The target is non-specific lipid-transfer protein P3 from grapevine (Vitis sp.), a member of a family of small, disulfide-rich plant proteins. The site of interest is a mostly helical stretch of its surface.

Target sequence: LSCGDVATQMASCINYLRGAGPLPAACCNGVKNLKNSATTTQDRRTACKCLISASKTISGVNFGLAAGLPAKCGVSIPYKISPSTNCDQVN

The starting design is a helical minibinder of 87 residues: NEEEEDEEGGESDEDIEEPVRELRRAYRNGLRGFLRQVRRIMRRYPDKRRLRRILRRLARRFRNYPVLHYVLASFLYAVREELAAEE

Predicted complex (target, then binder):
Amino acid sequence: LSCGDVATQMASCINYLRGAGPLPAACCNGVKNLKNSATTTQDRRTACKCLISASKTISGVNFGLAAGLPAKCGVSIPYKISPSTNCDQVN
Amino acid sequence: NEEEEDEEGGESDEDIEEPVRELRRAYRNGLRGFLRQVRRIMRRYPDKRRLRRILRRLARRFRNYPVLHYVLASFLYAVREELAAEE
Repeated sequence: LSCGDVATQMASCINYLRGAGPLPAACCNGVKNLKNSATTTQDRRTACKCLISASKTISGVNFGLAAGLPAKCGVSIPYKISPSTNCDQVN
Repeated sequence: NEEEEDEEGGESDEDIEEPVRELRRAYRNGLRGFLRQVRRIMRRYPDKRRLRRILRRLARRFRNYPVLHYVLASFLYAVREELAAEE
């Protein structure tokens, strides 16, 4: 699992996370696929780091929308998408 | 300002104009086209150190397009991690 893989799955979410558009079905499919692909602790830590790195890279990300995105898609992940999340503590 | 980047000398010999044109053309087919073309570029350059430099410059070129920039920066990070693991 790499940040390229994470970006592939999450790219459709970016406009929503910036508050620039609606939440597309492709975004939620990407969230689900990412969760299903992250099968080891290292995969989940890597995905966590990639998602938080994205929030720093993309201007205007709404962290409220980011934190709520898994729940809106009906997907549970073991960490919060937040700049304060310690990805090394993700199991 | 337009001439300062050409002063970097020999390392600027890596020409990203073709990859940039290919990525712009691919994006006419939307984000999936862009992603497919990034993966094609990555296969074209098996030397990961060269690929890292190319991806860094591509990410800068597209920095005004947040989604595209994110995609390129994410692949750059992945290549950087592969190089570190090979140490």

On the target, the site takes in S2, C3, G4, V6, A7, T8, M10, A11, S12, I14, N15 and R18 near the N-terminus, along with A54, T57 and I58. Each trial makes one substitution in the parent, meaning the best binder so far, and is compared with it. All structures here are computed, so every effect on binding is a prediction rather than a measurement.

## Trial 1: F75I

The binder is modified through F75I, and its predicted affinity for the target falls. The substitution trades a flat aromatic ring in binder helix 4 for a smaller, branched hydrocarbon. Neither version can be placed reliably on the target, so there are no contacts to explain the loss. The starting design remains the parent.

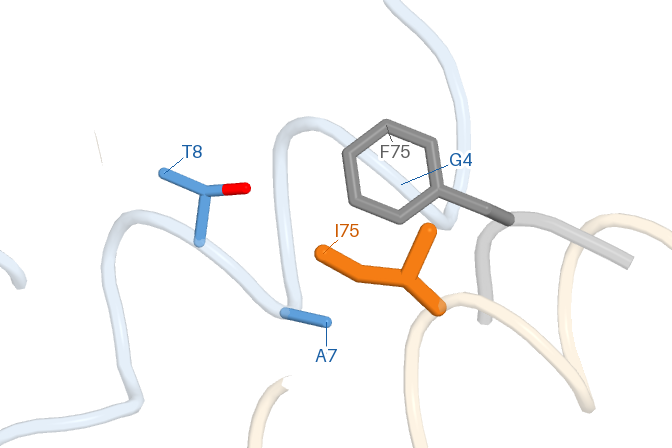
F75I, with the old side chain in gray, the new one in orange, and target residues G4, A7 and T8 in blue. Only one of the repeated predictions is pictured each time, with dashes for its possible hydrogen bonds; the text follows the consensus of the predictions, so the two can differ.

## Trial 2: L31F

Modelling L31F suggests poorer binding to the target. This position in binder helix 2 stays hydrophobic but gains a larger, stiffer side chain. The ring may be harder to accommodate, though that is a guess while the binding geometry is uncertain for both designs. L31 stays.

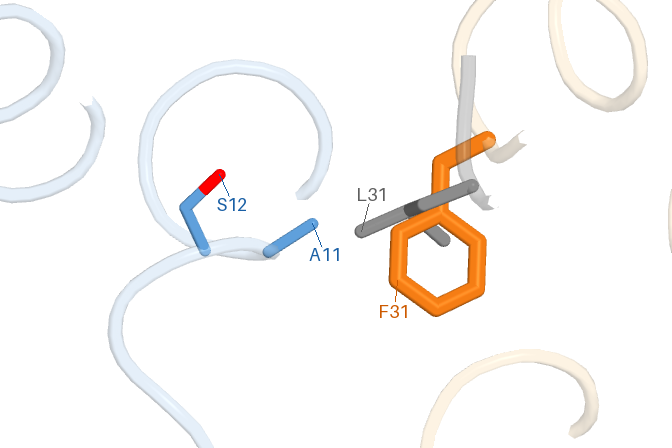
L31F beside target residues A11 and S12.

## Trial 3: R39H

After R39H, the binder is expected to roughly match the parent in affinity. The parent has no dependable pose from which to read the arginine's role. The variant can be placed, and its shorter, mostly neutral histidine in helix 2 just grazes target T8. That faint contact brings no clear advantage, and the substitution is not kept.

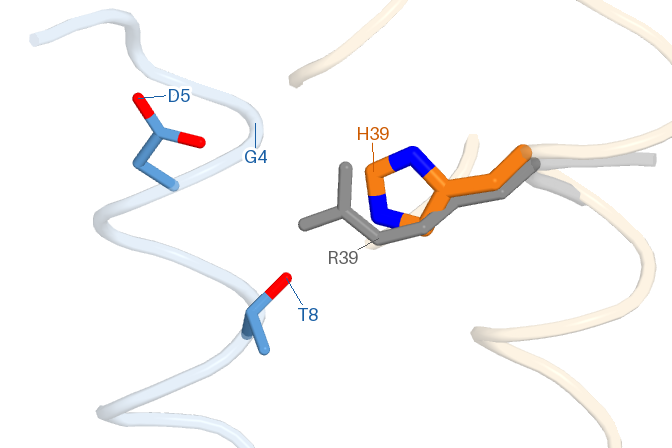
R39H with target residues G4, D5 and T8.

## Trial 4: V71A

The binder bearing V71A is predicted to engage the target less tightly than the parent does. Alanine suits a helix well, but it removes two methyl groups from this spot in helix 4. Those could matter for packing within the binder or against the target, and with neither design settling into a clear pose, the cause stays open. V71 is retained.

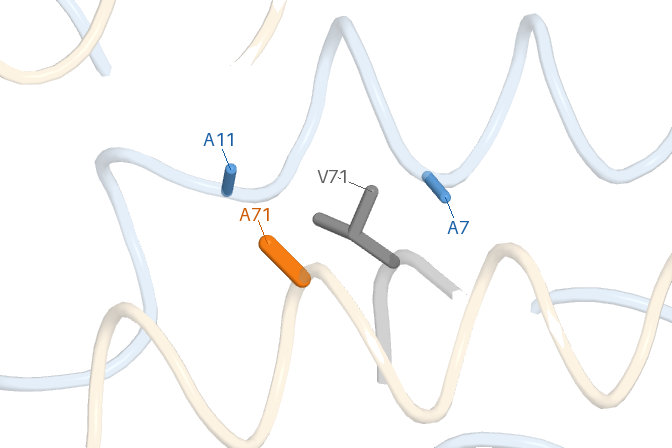
V71A near target residues A7 and A11.

## Trial 5: A73N

The computed effect of A73N on binding, judged against the parent, is a large improvement. Where the alanine version has no well-defined position on the target, the variant does, and N73 in helix 4 rests against target T57.

Asparagine reaches farther than alanine, and its polar amide is a reasonable neighbor for threonine. It may help locate the helix on the site, although the modelled contact is simple packing with no hydrogen bond identified. The A73N design becomes the parent.

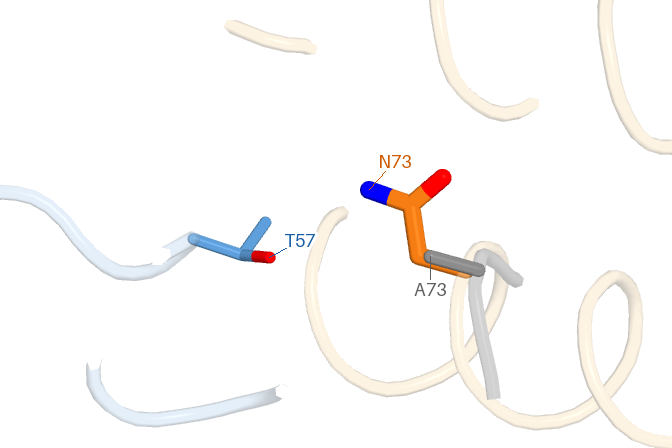
A73N and target residue T57.

## Trial 6: E81M

With E81M as the modification, predicted affinity holds about steady. The glutamate in binder helix 4 has no consistent partner on the target, while methionine brushes target C3, T46 and K49. A flexible hydrophobic chain generally pays off when it is buried, and these glancing contacts probably bury little. The parent keeps E81.

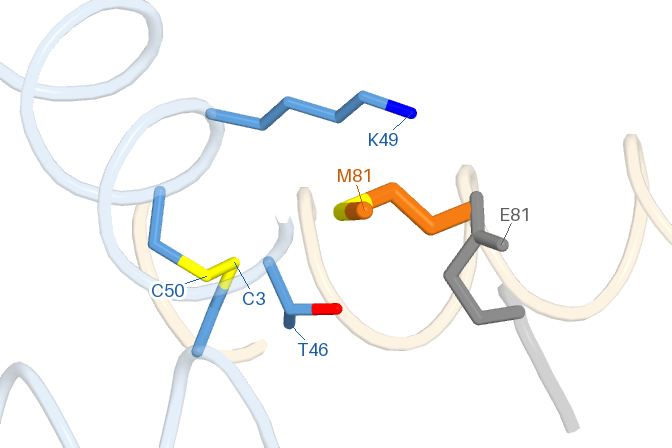
E81M with target residues C3, T46, K49 and C50.

## Trial 7: Y70F

Evaluating Y70F points to much poorer predicted binding. Y70, in binder helix 4, lies against a broad hydrophobic patch made of target A7, M10, A11, I14, A54 and I58. Phenylalanine touches the very same residues, so the contacts do not explain the drop.

The only chemical difference is the tyrosine hydroxyl. It may contribute a polar interaction or help orient the ring, but neither is established. Y70 stays.

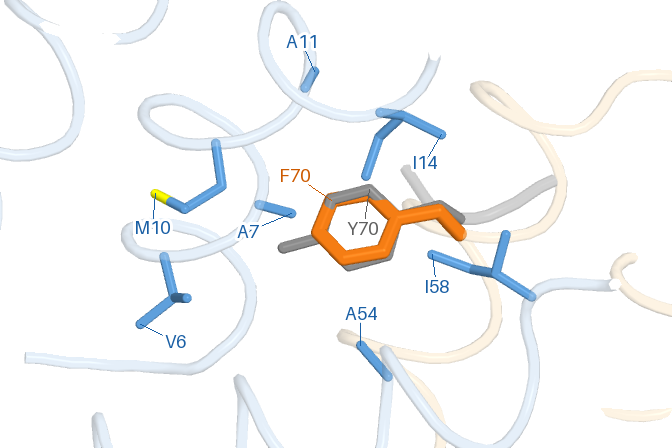
Y70F among target residues V6, A7, M10, A11, I14, A54 and I58.

## Trial 8: R39T

After R39T, the binder shows a large computed loss in affinity relative to the parent. In this parent, R39 forms a salt bridge with target D5 and a hydrogen bond to target T8. With threonine, the binder no longer has a reliable placement.

A short, uncharged side chain is unlikely to reproduce those interactions, and its branching next to the backbone is also less favorable in a helix. Histidine was tolerated here, albeit in a different parent, so lost charge may not be the whole story. R39 is kept.

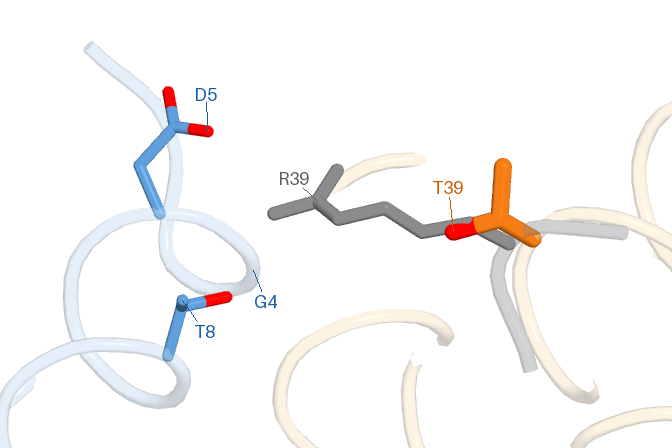
R39T overlaid on the parent's pose, with target residues G4, D5 and T8.

## Trial 9: V67F

The binder carrying V67F is expected to hold the target far less tightly than the parent does. V67 in helix 4 fits against target A11 and I14, two residues that binder Y70 also touches. With phenylalanine, the binding geometry becomes uncertain. A plausible reading is that a second ring crowds a space suited to a compact side chain. The substitution is dropped.

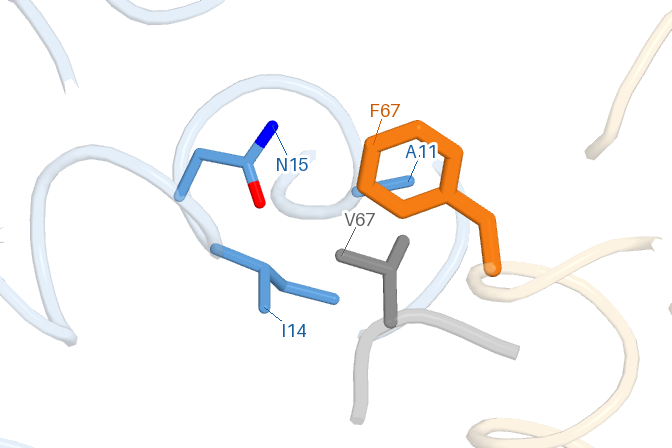
V67F alongside target residues A11, I14 and N15.

## Trial 10: E87Q

Judged against the parent, the predicted effect of E87Q is an improvement. This is the binder's C-terminal residue, in a loop, and neither glutamate nor glutamine makes lasting contact with the target. Removing a negative charge might alter long-range electrostatics or favor the nearby helix end, but no direct contact accounts for the gain. The new parent carries A73N and E87Q.

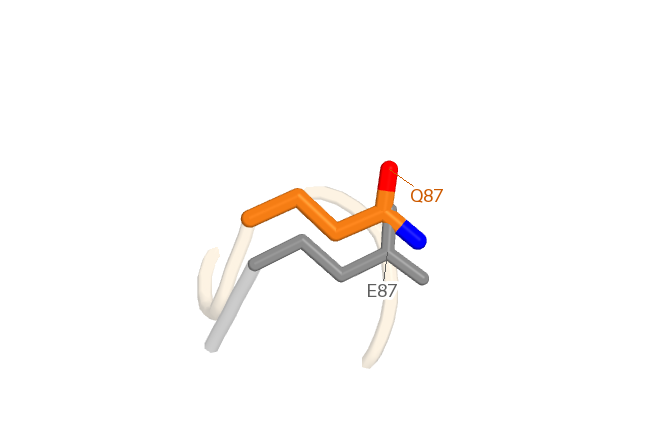
E87Q, with no target residue near enough to be drawn.

## Trial 11: Y70I

The binder is altered by Y70I, and its modelled affinity falls sharply. Tyrosine spans the target patch from A7, M10, A11 and I14 across to A54 and I58, whereas the isoleucine variant cannot be positioned with confidence. Hydrophobic character alone appears insufficient. Together with the phenylalanine result, this suggests that the position needs the full shape and chemistry of tyrosine, which it keeps.

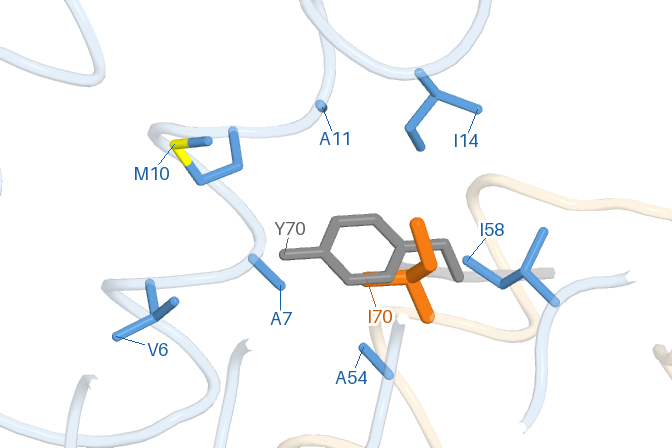
Y70I with target residues V6, A7, M10, A11, I14, A54 and I58.

## Trial 12: L31M

Modelling L31M suggests much weaker binding to the target. L31 sits against target A11 in the parent, and the methionine variant has no clear pose. Methionine is similar in volume to leucine but unbranched and more flexible. Since phenylalanine also did worse here, leucine's particular shape seems to matter. The parent is unchanged.

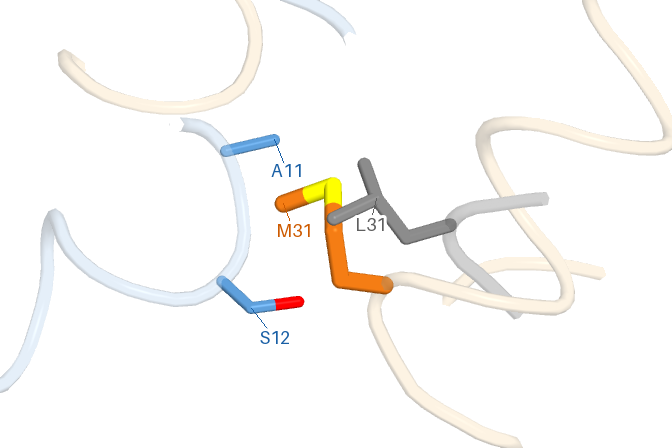
L31M next to target residues A11 and S12.

## Trial 13: Y70F in the E87Q parent

After Y70F, now made alongside E87Q, the binder is predicted to lose a great deal of affinity relative to the parent. Both rings again contact target A7, M10, A11, I14, A54 and I58. Seeing the same result in two backgrounds strengthens the case that the hydroxyl matters, even though the contacts still do not show why. Y70 remains.

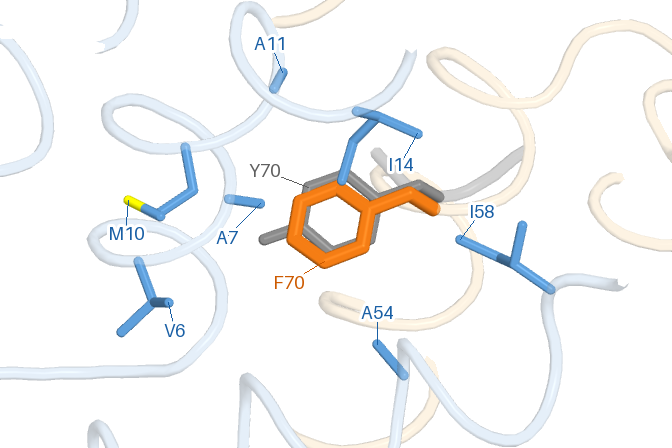
Y70F and the surrounding target residues V6, A7, M10, A11, I14, A54 and I58.

## Trial 14: S74M

The binder bearing S74M is computed to engage the target much less tightly than the parent does. The small serine in helix 4 nestles against target C3, while methionine reaches target V6, A7 and A54 instead.

The change spreads along the helix. Binder A78 gains packing against target C3, but binder V67 loses its contact with target A11, and binder Y70 loses target A7 and M10. The longer side chain seems to compete with Y70 for space and shift the helix, so its new contacts come at the expense of more useful ones. S74 stays.

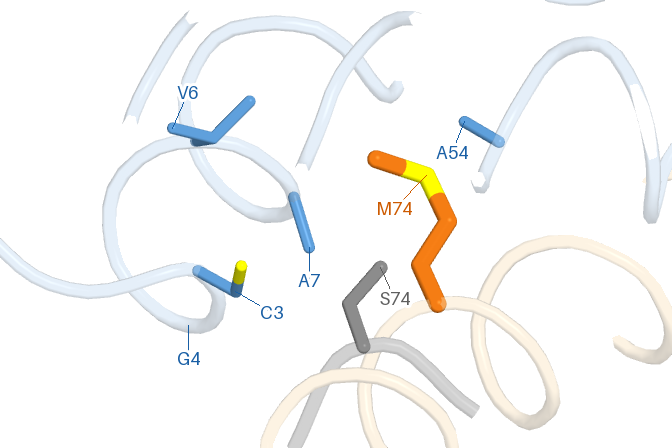
S74M with target residues C3, G4, V6, A7 and A54.

## Trial 15: Y77G

The predicted effect of Y77G on binding is a large reduction from the parent. Y77 in helix 4 leans on target C3, and without it the binder's placement becomes unreliable. Glycine removes the whole packing surface and also tends to loosen a helix. Either could contribute, and this trial cannot separate them. Y77 is retained.

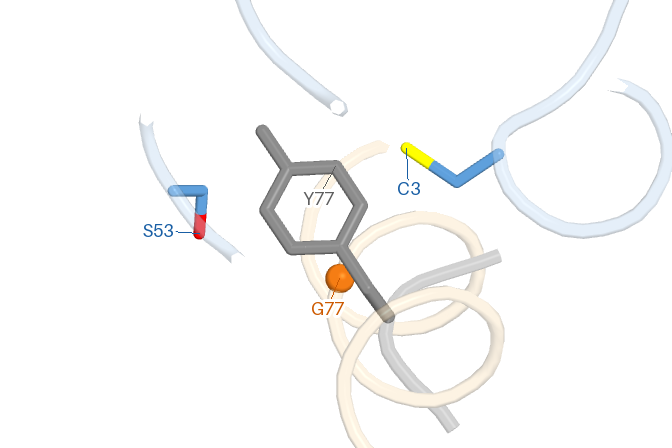
Y77G near target residues C3 and S53.

## Trial 16: F75N

The binder is modified through F75N, and its predicted affinity rises. F75 presses against target G4, which asparagine only skims. Binder R39 also loses its salt bridge with target D5 and its hydrogen bond to target T8, so the contacts offer no explanation for the gain.

Isoleucine did worse at this position in the starting design, which hints that polarity helps more than simply shrinking the side chain, although the parents differ. The result also shows that the R39 interactions are dispensable in this design. F75N joins A73N and E87Q in the parent.

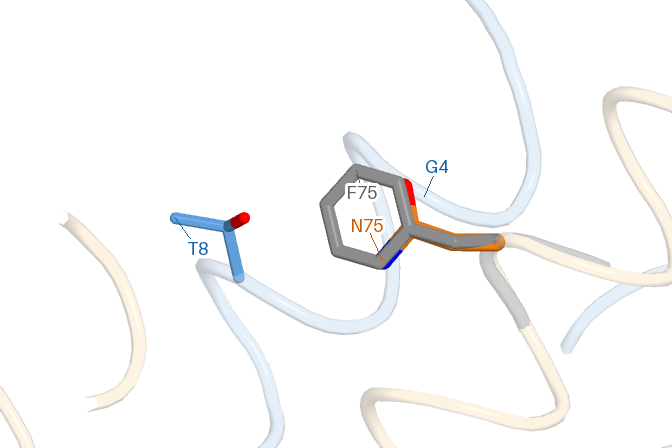
F75N beside target residues G4 and T8.

## Trial 17: A78G

Evaluating A78G suggests essentially unchanged binding in the model. A78 in helix 4 lightly touches target S2, C3 and G4, and glycine keeps only a faint contact with C3. Meanwhile, binder Y77 picks up packing against target S53. These small changes may offset one another, and the substitution is not carried forward.

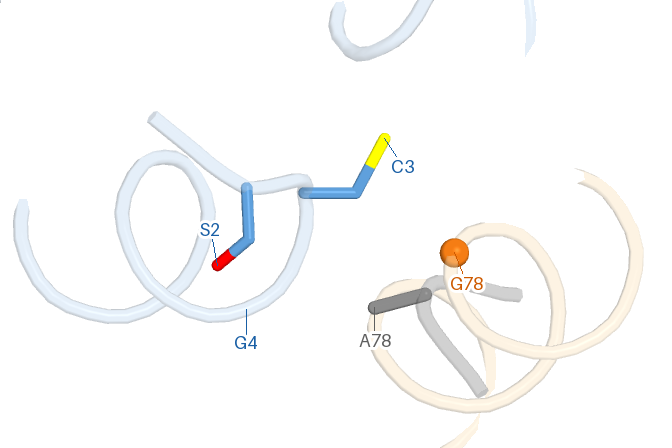
A78G with target residues S2, C3 and G4.

## What this target wants from a binder

The best design overall combines A73N, F75N and E87Q, and it is predicted to bind far better than the starting design, with a confidently modelled interface.

Final sequence: NEEEEDEEGGESDEDIEEPVRELRRAYRNGLRGFLRQVRRIMRRYPDKRRLRRILRRLARRFRNYPVLHYVLNSNLYAVREELAAEQ

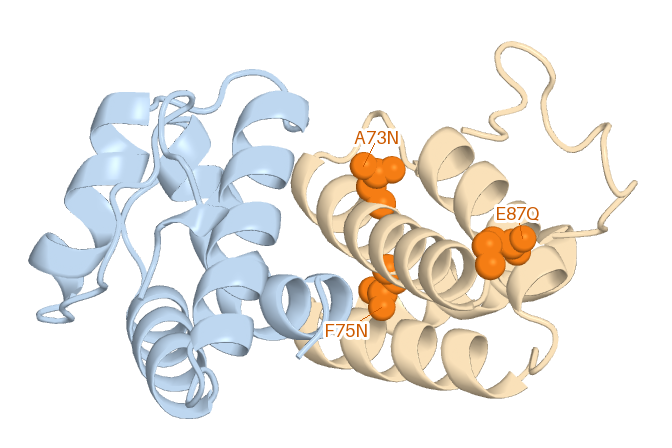
The whole final complex, with the target in pale blue, the binder in pale orange, and side chains that differ from the start as orange spheres.

The predictions favor an interface carried mainly by binder helix 4. At its center is Y70, covering target A7, M10, A11, I14, A54 and I58, and neither phenylalanine nor isoleucine can stand in for it. On one side, a compact V67 meets target A11 and I14, while P66, which is untested, meets target R18. On the other, a small S74 and an aromatic Y77 both lie against target C3. Helix 2 adds leucines, with L31 on target A11 and S12 and the untested L35 on A11.

Around that core, the predictions favor neutral amides at binder positions 73, 75 and 87. N73 brings the largest gain and touches target T57 when introduced, though that is not among the main contacts of the final design. The benefits of N75 and Q87 have no clear explanation in the contacts.

The changes they disfavor are extra bulk at binder positions 67 and 74, phenylalanine or methionine at 31, threonine at 39, isoleucine at 75, and trimming V71 or Y77. Much of this target surface is made of small side chains, and it appears to reward a close fit more than added hydrophobic mass.